# Reshaping a minibinder's interface with CutA

The target was the divalent-cation tolerance protein CutA from Notoacmeibacter.

Target sequence: MIEVHVTTHSRDTALKLAKDALGERLAACANIVDQITSLYWWEGQIEHDKESLVIFKTSKARADELTAFIIANHGYDLPAIIRHEEVIPTPEYRRWVHQETKADQ

Starting minibinder sequence: QKRKNYGATSEEMIATYTYLIGILERLIEEALAKIDSASESDKKTYERLNRLRRKNIRKLIAAIKKAQ

Every structure and binding outcome described here came from computational prediction, and none was measured.

## The binder's N-terminal loop and two helices

D42N, in the binder's second helix, was predicted to be harmless compared with the starting design, which served as the reference. The aspartate had no consistent partner, whereas the neutral asparagine lay against the target's D104 and hydrogen-bonded to the backbone of Q105. Other contacts shifted too, and the binder's K4 lost its salt bridge to target D49. With no net gain, the substitution was not kept.

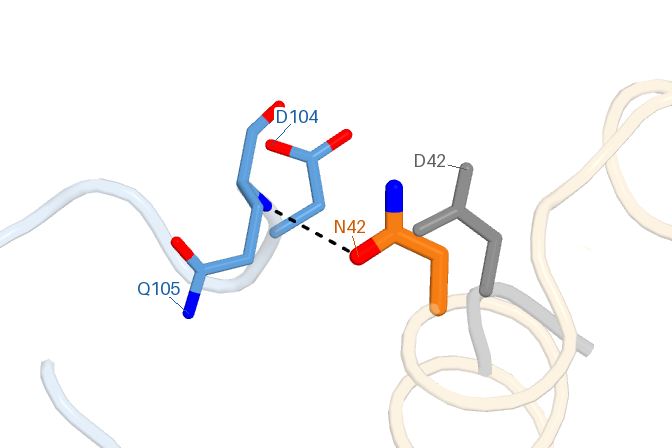
D42N is shown with the old side chain in gray, the new one in orange, and target residues D104 and Q105 in blue. Only one of the repeated predictions is pictured each time, with dashes for its possible hydrogen bonds; only those that persist from model to model count as bonds in the text.

M13D/L27V, both in the first helix, was expected to reduce affinity sharply. The binder's M13 had only grazed target D77 and L78, while L27 had rested against target E65. The variant could not be placed on the target with confidence. An aspartate near D77 may have been repelled, and the shorter valine may have fitted less well, but the pair did not reveal which mattered.

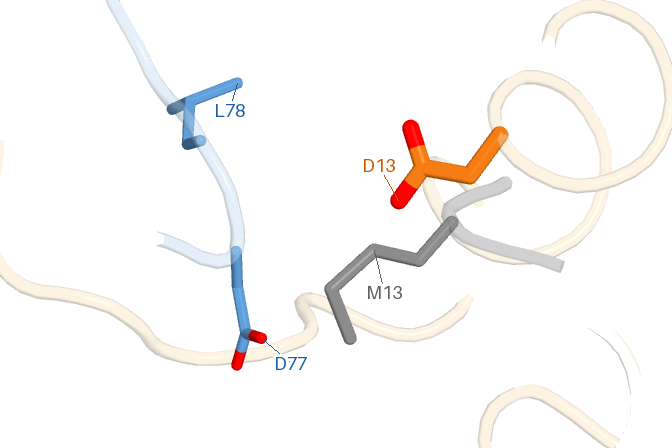
M13D is shown beside the target's D77 and L78.

For K4Q/K66G, the predicted effect was strongly negative, and no reliable binding arrangement emerged. In the reference, K4 of the binder's loop lay against target Y40 and Y76, formed salt bridges with D49 and E51, and paired its backbone with those of D77 and L78. K66, late in the second helix, merely brushed target D77. Glutamine cannot make salt bridges, which offers a likely explanation, although glycine could also have weakened the helix.

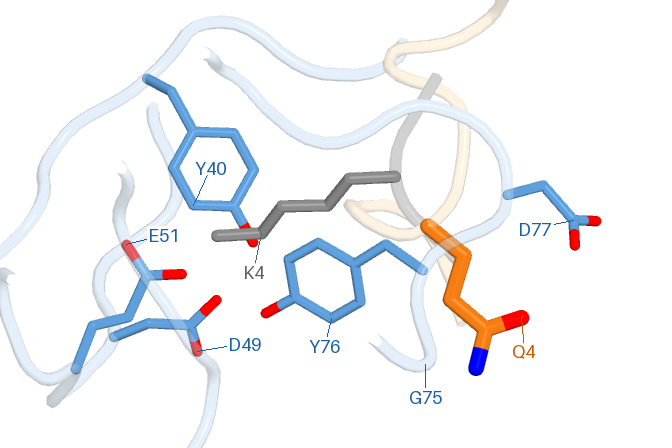
K4Q is shown among target residues Y40, D49, E51, Y76 and D77.

M13L was expected to leave affinity about the same. Leucine settled against the target's D77 and L78, where methionine had made only glancing contact. Meanwhile, the binder's R3 stopped touching D77 and its T16 left L78. The variant seemed to trade some contacts for others, and the reference stayed as it was.

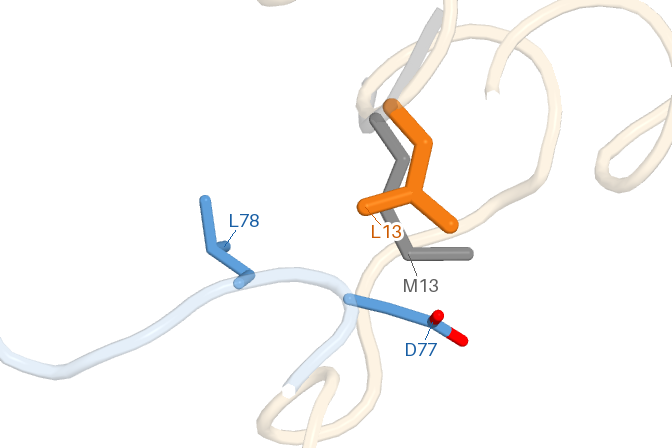
M13L is shown next to target D77 and L78.

The loop substitution N5W was predicted to be very harmful. Asparagine had skimmed the target's W42, D77 and L78, and tryptophan made fuller contact with W42 and D77. However, the neighbouring binder residue K4 lost its backbone hydrogen bond to target D77, and binder T16 came away from target L78. The large ring may have pulled the loop out of a better alignment.

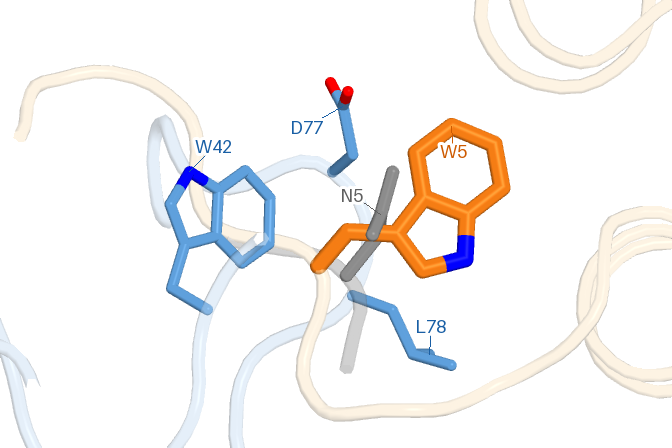
N5W is shown with the target's W42, D77 and L78.

L24Y/R48A, with a substitution in each helix, had a strongly negative predicted effect. The binder's L24 had covered target A68, and R48 had formed a salt bridge with target E24. The variant had no dependable placement to inspect. Crowding by tyrosine and loss of the charged pair were both possible causes, and the starting design remained the reference.

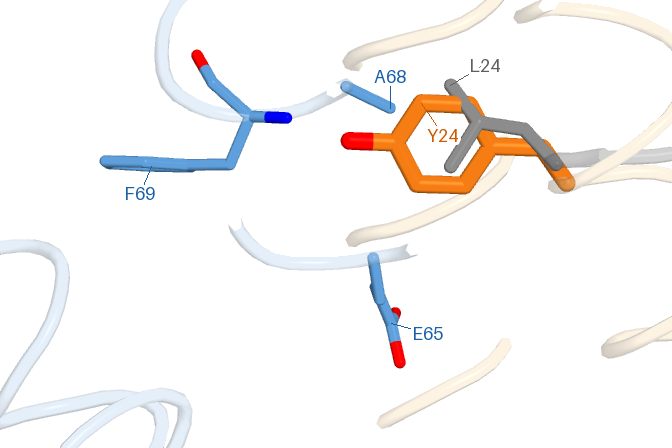
L24Y is shown near target residues E65, A68 and F69.

## The target helix around I71, and the binder's N-terminus

L20Y, in the first helix, was predicted to be helpful. Leucine had touched A68 and I71 on a target helix, and tyrosine kept those contacts while reaching T67. The binder's L60 also came against target I71. Better packing along this helix was a plausible reason, though it need not have come from the larger side chain itself. This variant became the reference.

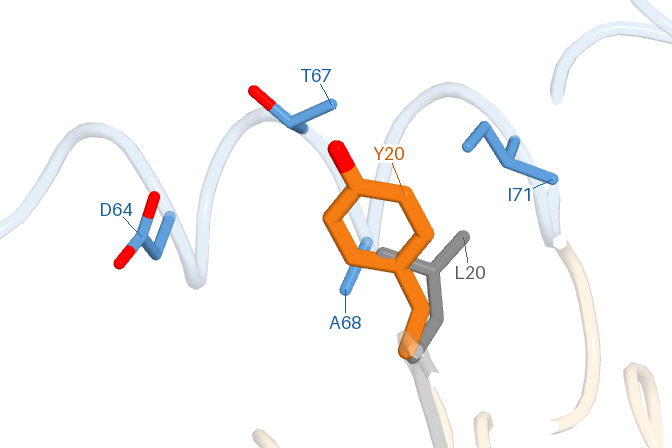
L20Y is shown with target D64, T67, A68 and I71.

The predicted effect of Y20W/R53P was neutral. Tryptophan extended the contacts at position 20 to the target's D64. In the second helix, proline gave up arginine's salt bridge with target E65 but also removed a positive charge from beside target R62. The salt bridge between binder R48 and target E24 disappeared as well. Proline usually strains a helix, so gains and losses may have cancelled, and neither substitution was kept.

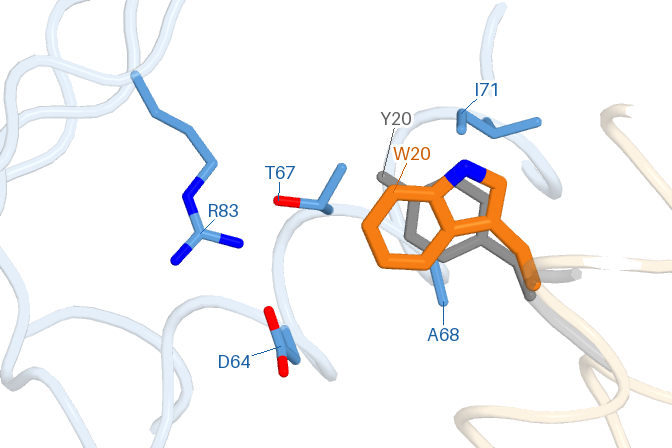
Y20W is shown with the target's D64, T67, A68, I71 and R83.

Q1N, at the binder's N-terminus, was expected to reduce affinity greatly. Glutamine had lain against the target's H9 and Y76, and with asparagine the binder's position became uncertain. Asparagine carries the same amide on a side chain shorter by one carbon, so it may have lacked the reach. Those contacts alone hardly explained so large an effect.

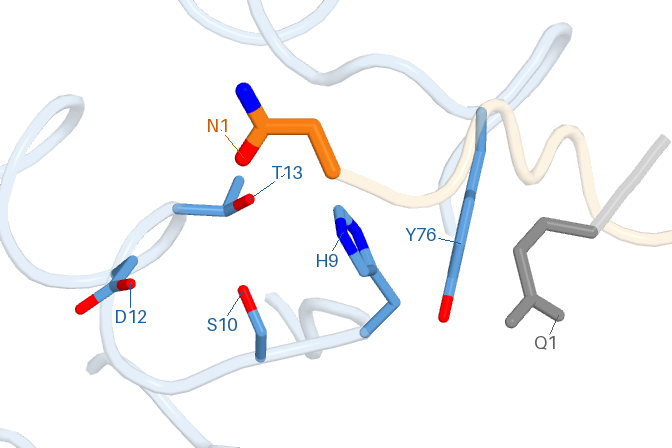
Q1N, laid onto the earlier design's pose, is shown near target H9, S10, D12, T13 and Y76.

M13L/Y20A was expected to enhance affinity, and it became the reference. Position 13 exchanged contact with target L78 for D77, while alanine at position 20 let go of target T67 but still touched A68 and I71. The binder's T16 and Y19 now also met I71, suggesting that a small residue let its neighbours close in. Neither substitution could take sole credit: M13L alone had been neutral, but in a different background, and Y20A was not tried separately.

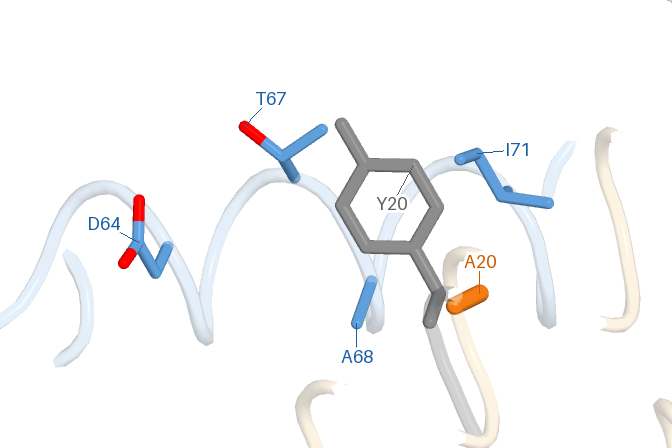
Y20A is shown beside target residues D64, T67, A68 and I71.

K2P was predicted to be harmless. Neither lysine nor proline at this loop position made lasting contact with the target, which probably explained why losing a charge and stiffening the backbone mattered so little. The reference kept its lysine.

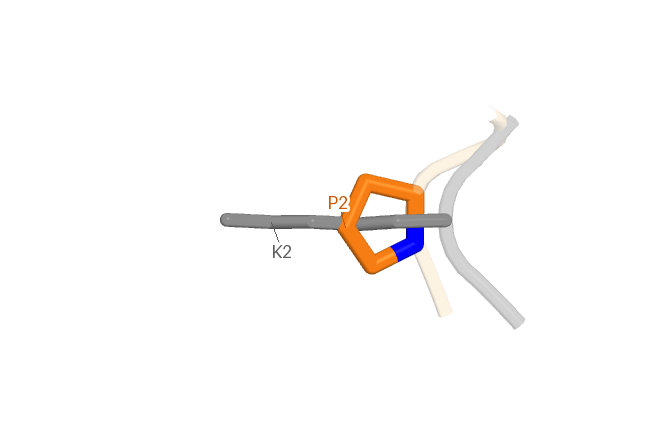
K2P is shown with no target residue close enough to be drawn.

## Along the second helix and back to the loop

For L60F, in the second helix, the predicted effect was negative. Phenylalanine touched the target's I71 and A72 just as leucine had, and binder L52 gained contact with target F69. In the binder's first helix, however, Y19 and A20 lost target I71, and I23 lost target A68. The rigid ring may have wedged that helix away from the surface.

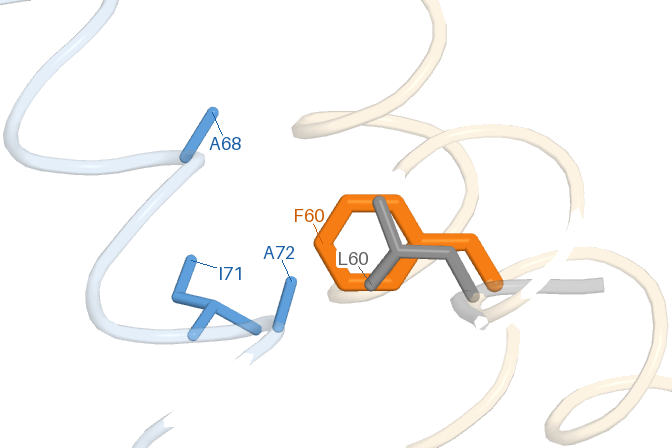
L60F is shown with target A68, I71 and A72.

L49M was expected to make little difference to affinity. Methionine took over leucine's contact with A103 in the target's C-terminal tail, and the binder's T45 also came against that alanine. One medium-sized hydrophobic side chain apparently served as well as another, and the reference did not change.

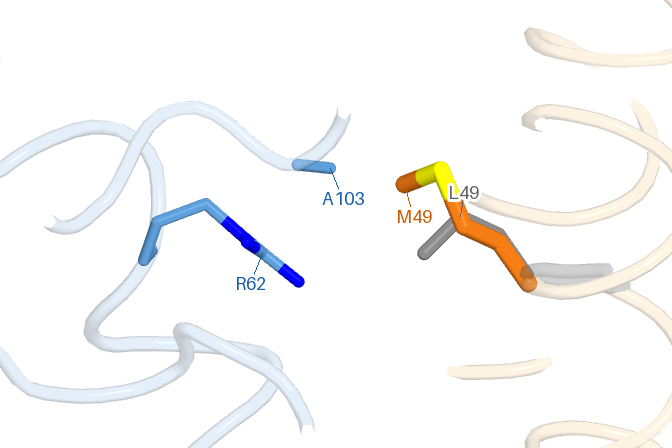
L49M is shown near the target's R62 and A103.

Y6L/R48F was predicted to be harmless. In the binder's loop, position 6 moved from target L78 to P79 and A80, and nearby backbone hydrogen bonds rearranged. Phenylalanine at position 48 found no regular partner, giving up arginine's salt bridge to target E24 and its hydrogen bond to the backbone of A103. The pair was not kept, but it suggested that this salt bridge was dispensable, at least alongside Y6L.

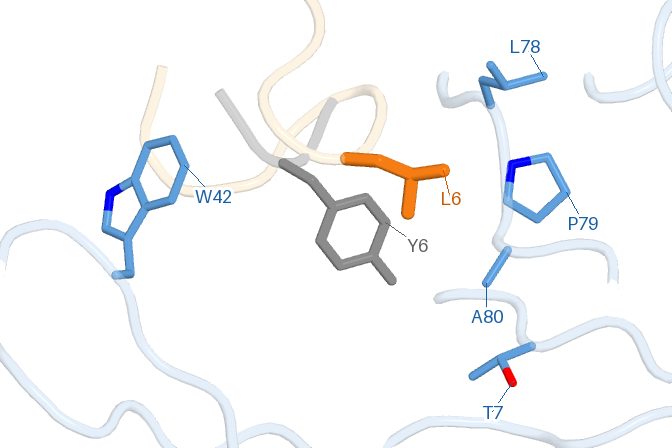
Y6L is shown among target residues T7, W42, L78, P79 and A80.

L49E had a neutral predicted effect. Glutamate replaced leucine's contact with target A103 by a salt bridge to target R62, while the binder's R48 lost its hydrogen bond to the A103 backbone. An exposed salt bridge competes with water and often adds little, which may have been the case here. Leucine stayed in the reference.

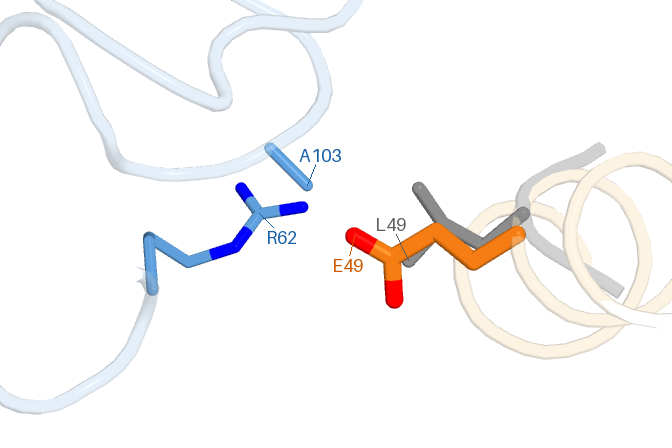
L49E is shown beside target R62 and A103.

With L60M, affinity was expected to stay roughly level. Methionine kept the contact with target A72 but not I71, and some contacts around the binder's loop shifted. The first-helix contacts that had been lost with phenylalanine survived, consistent with a flexible chain being easier to accommodate than a ring. The substitution was not carried forward.

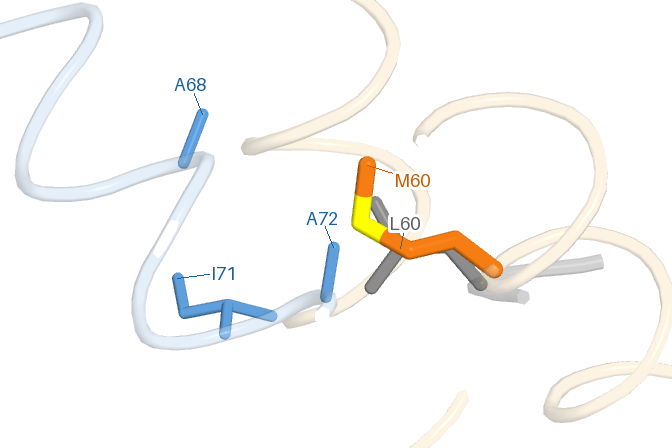
L60M is shown with the target's A68, I71 and A72.

A63K, about a helical turn further along, was predicted to be helpful. Alanine had made no sustained contact, whereas lysine lay against target A72 and hydrogen-bonded to the backbone of H74, with no contacts lost elsewhere. Lysine probably suited this spot because the target helix ends here, and helix ends of this kind expose carbonyl oxygens that welcome a positively charged donor. This variant became the reference.

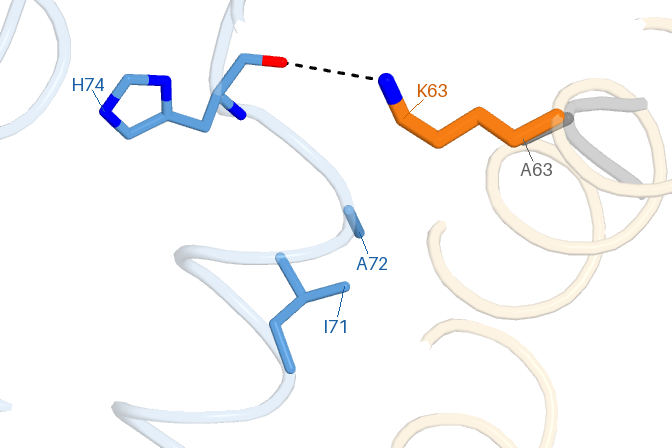
A63K is shown next to target residues I71, A72 and H74.

## The sites at target E51 and A68

K4R was predicted to be harmless. Arginine reproduced lysine's contacts with the target: packing with Y40 and Y76, salt bridges to D49 and E51, and backbone hydrogen bonds with D77 and L78. Both residues offer a long stem and a positive tip, which appeared to be what this aromatic, acidic site needed. The reference retained lysine.

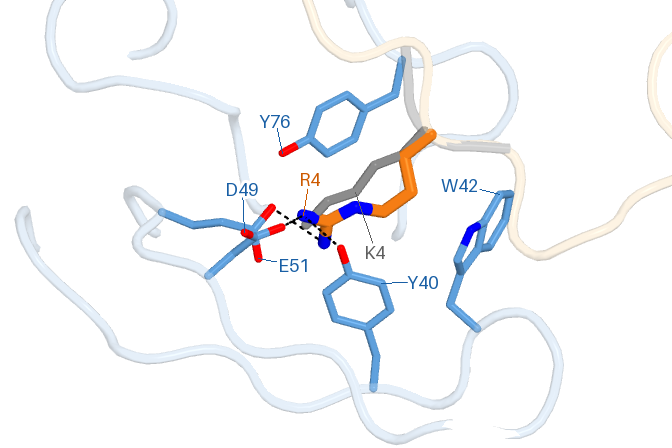
K4R is shown among the target's Y40, W42, D49, E51 and Y76.

For L24F, in the first helix, the predicted effect was neutral, and it was not adopted. Phenylalanine preserved leucine's contact with target A68 and also reached E65. Since a ring was tolerated in this background, bulk alone was a doubtful explanation for the earlier L24Y/R48A result. Tyrosine's hydroxyl, R48A or the different neighbour at position 20 could each have contributed.

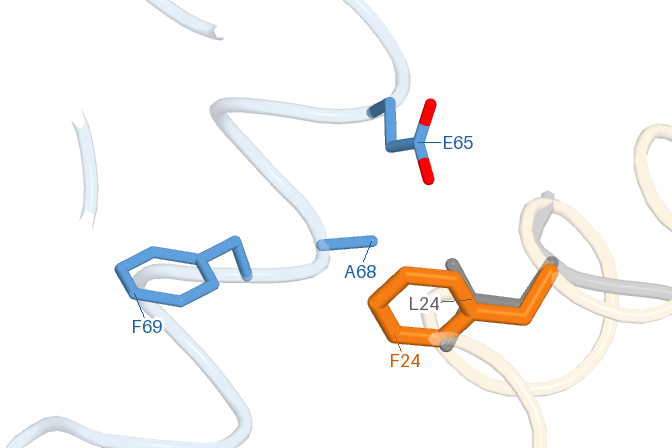
L24F is shown beside target E65, A68 and F69.

## The interface as a whole

The best design overall carried M13L/L20A/A63K relative to the start. Together these substitutions were expected to enhance affinity greatly, and the interface was predicted with confidence.

Final sequence: QKRKNYGATSEELIATYTYAIGILERLIEEALAKIDSASESDKKTYERLNRLRRKNIRKLIAKIKKAQ

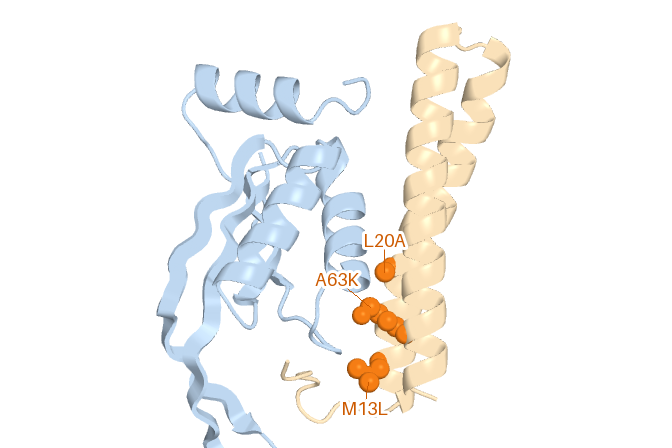
The final complex is shown with the target in pale blue, the binder in pale orange, and the side chains that differ from the start as orange spheres.

In the binder's loop, the predictions favored a long, positive side chain at position 4, either lysine or arginine, lying against target Y40 and Y76 and pairing with D49 and E51. They also favored keeping the loop's backbone alongside target D77 and L78, retaining glutamine at position 1 and avoiding tryptophan at position 5.

Over the target's A68, I71 and A72, they favored packing shared among several binder residues. Position 20 accepted very different sizes, but the best combination used alanine there and leucine at 13, with T16, Y17 and Y19 gathered around target I71. Position 24 took leucine or phenylalanine, whereas position 60 did better with leucine or methionine than with phenylalanine. Lysine at 63 extended the interface to the backbone of target H74.

Binder positions 2, 42 and 49 tolerated the substitutions tried without predicted benefit. The pairs M13D/L27V, K4Q/K66G and L24Y/R48A were ones to avoid, although their individual effects remained unresolved. Extra contact at one position was often not enough, and the predictions tended to favor side chains that fitted while leaving the binder's loop and both helices seated on CutA.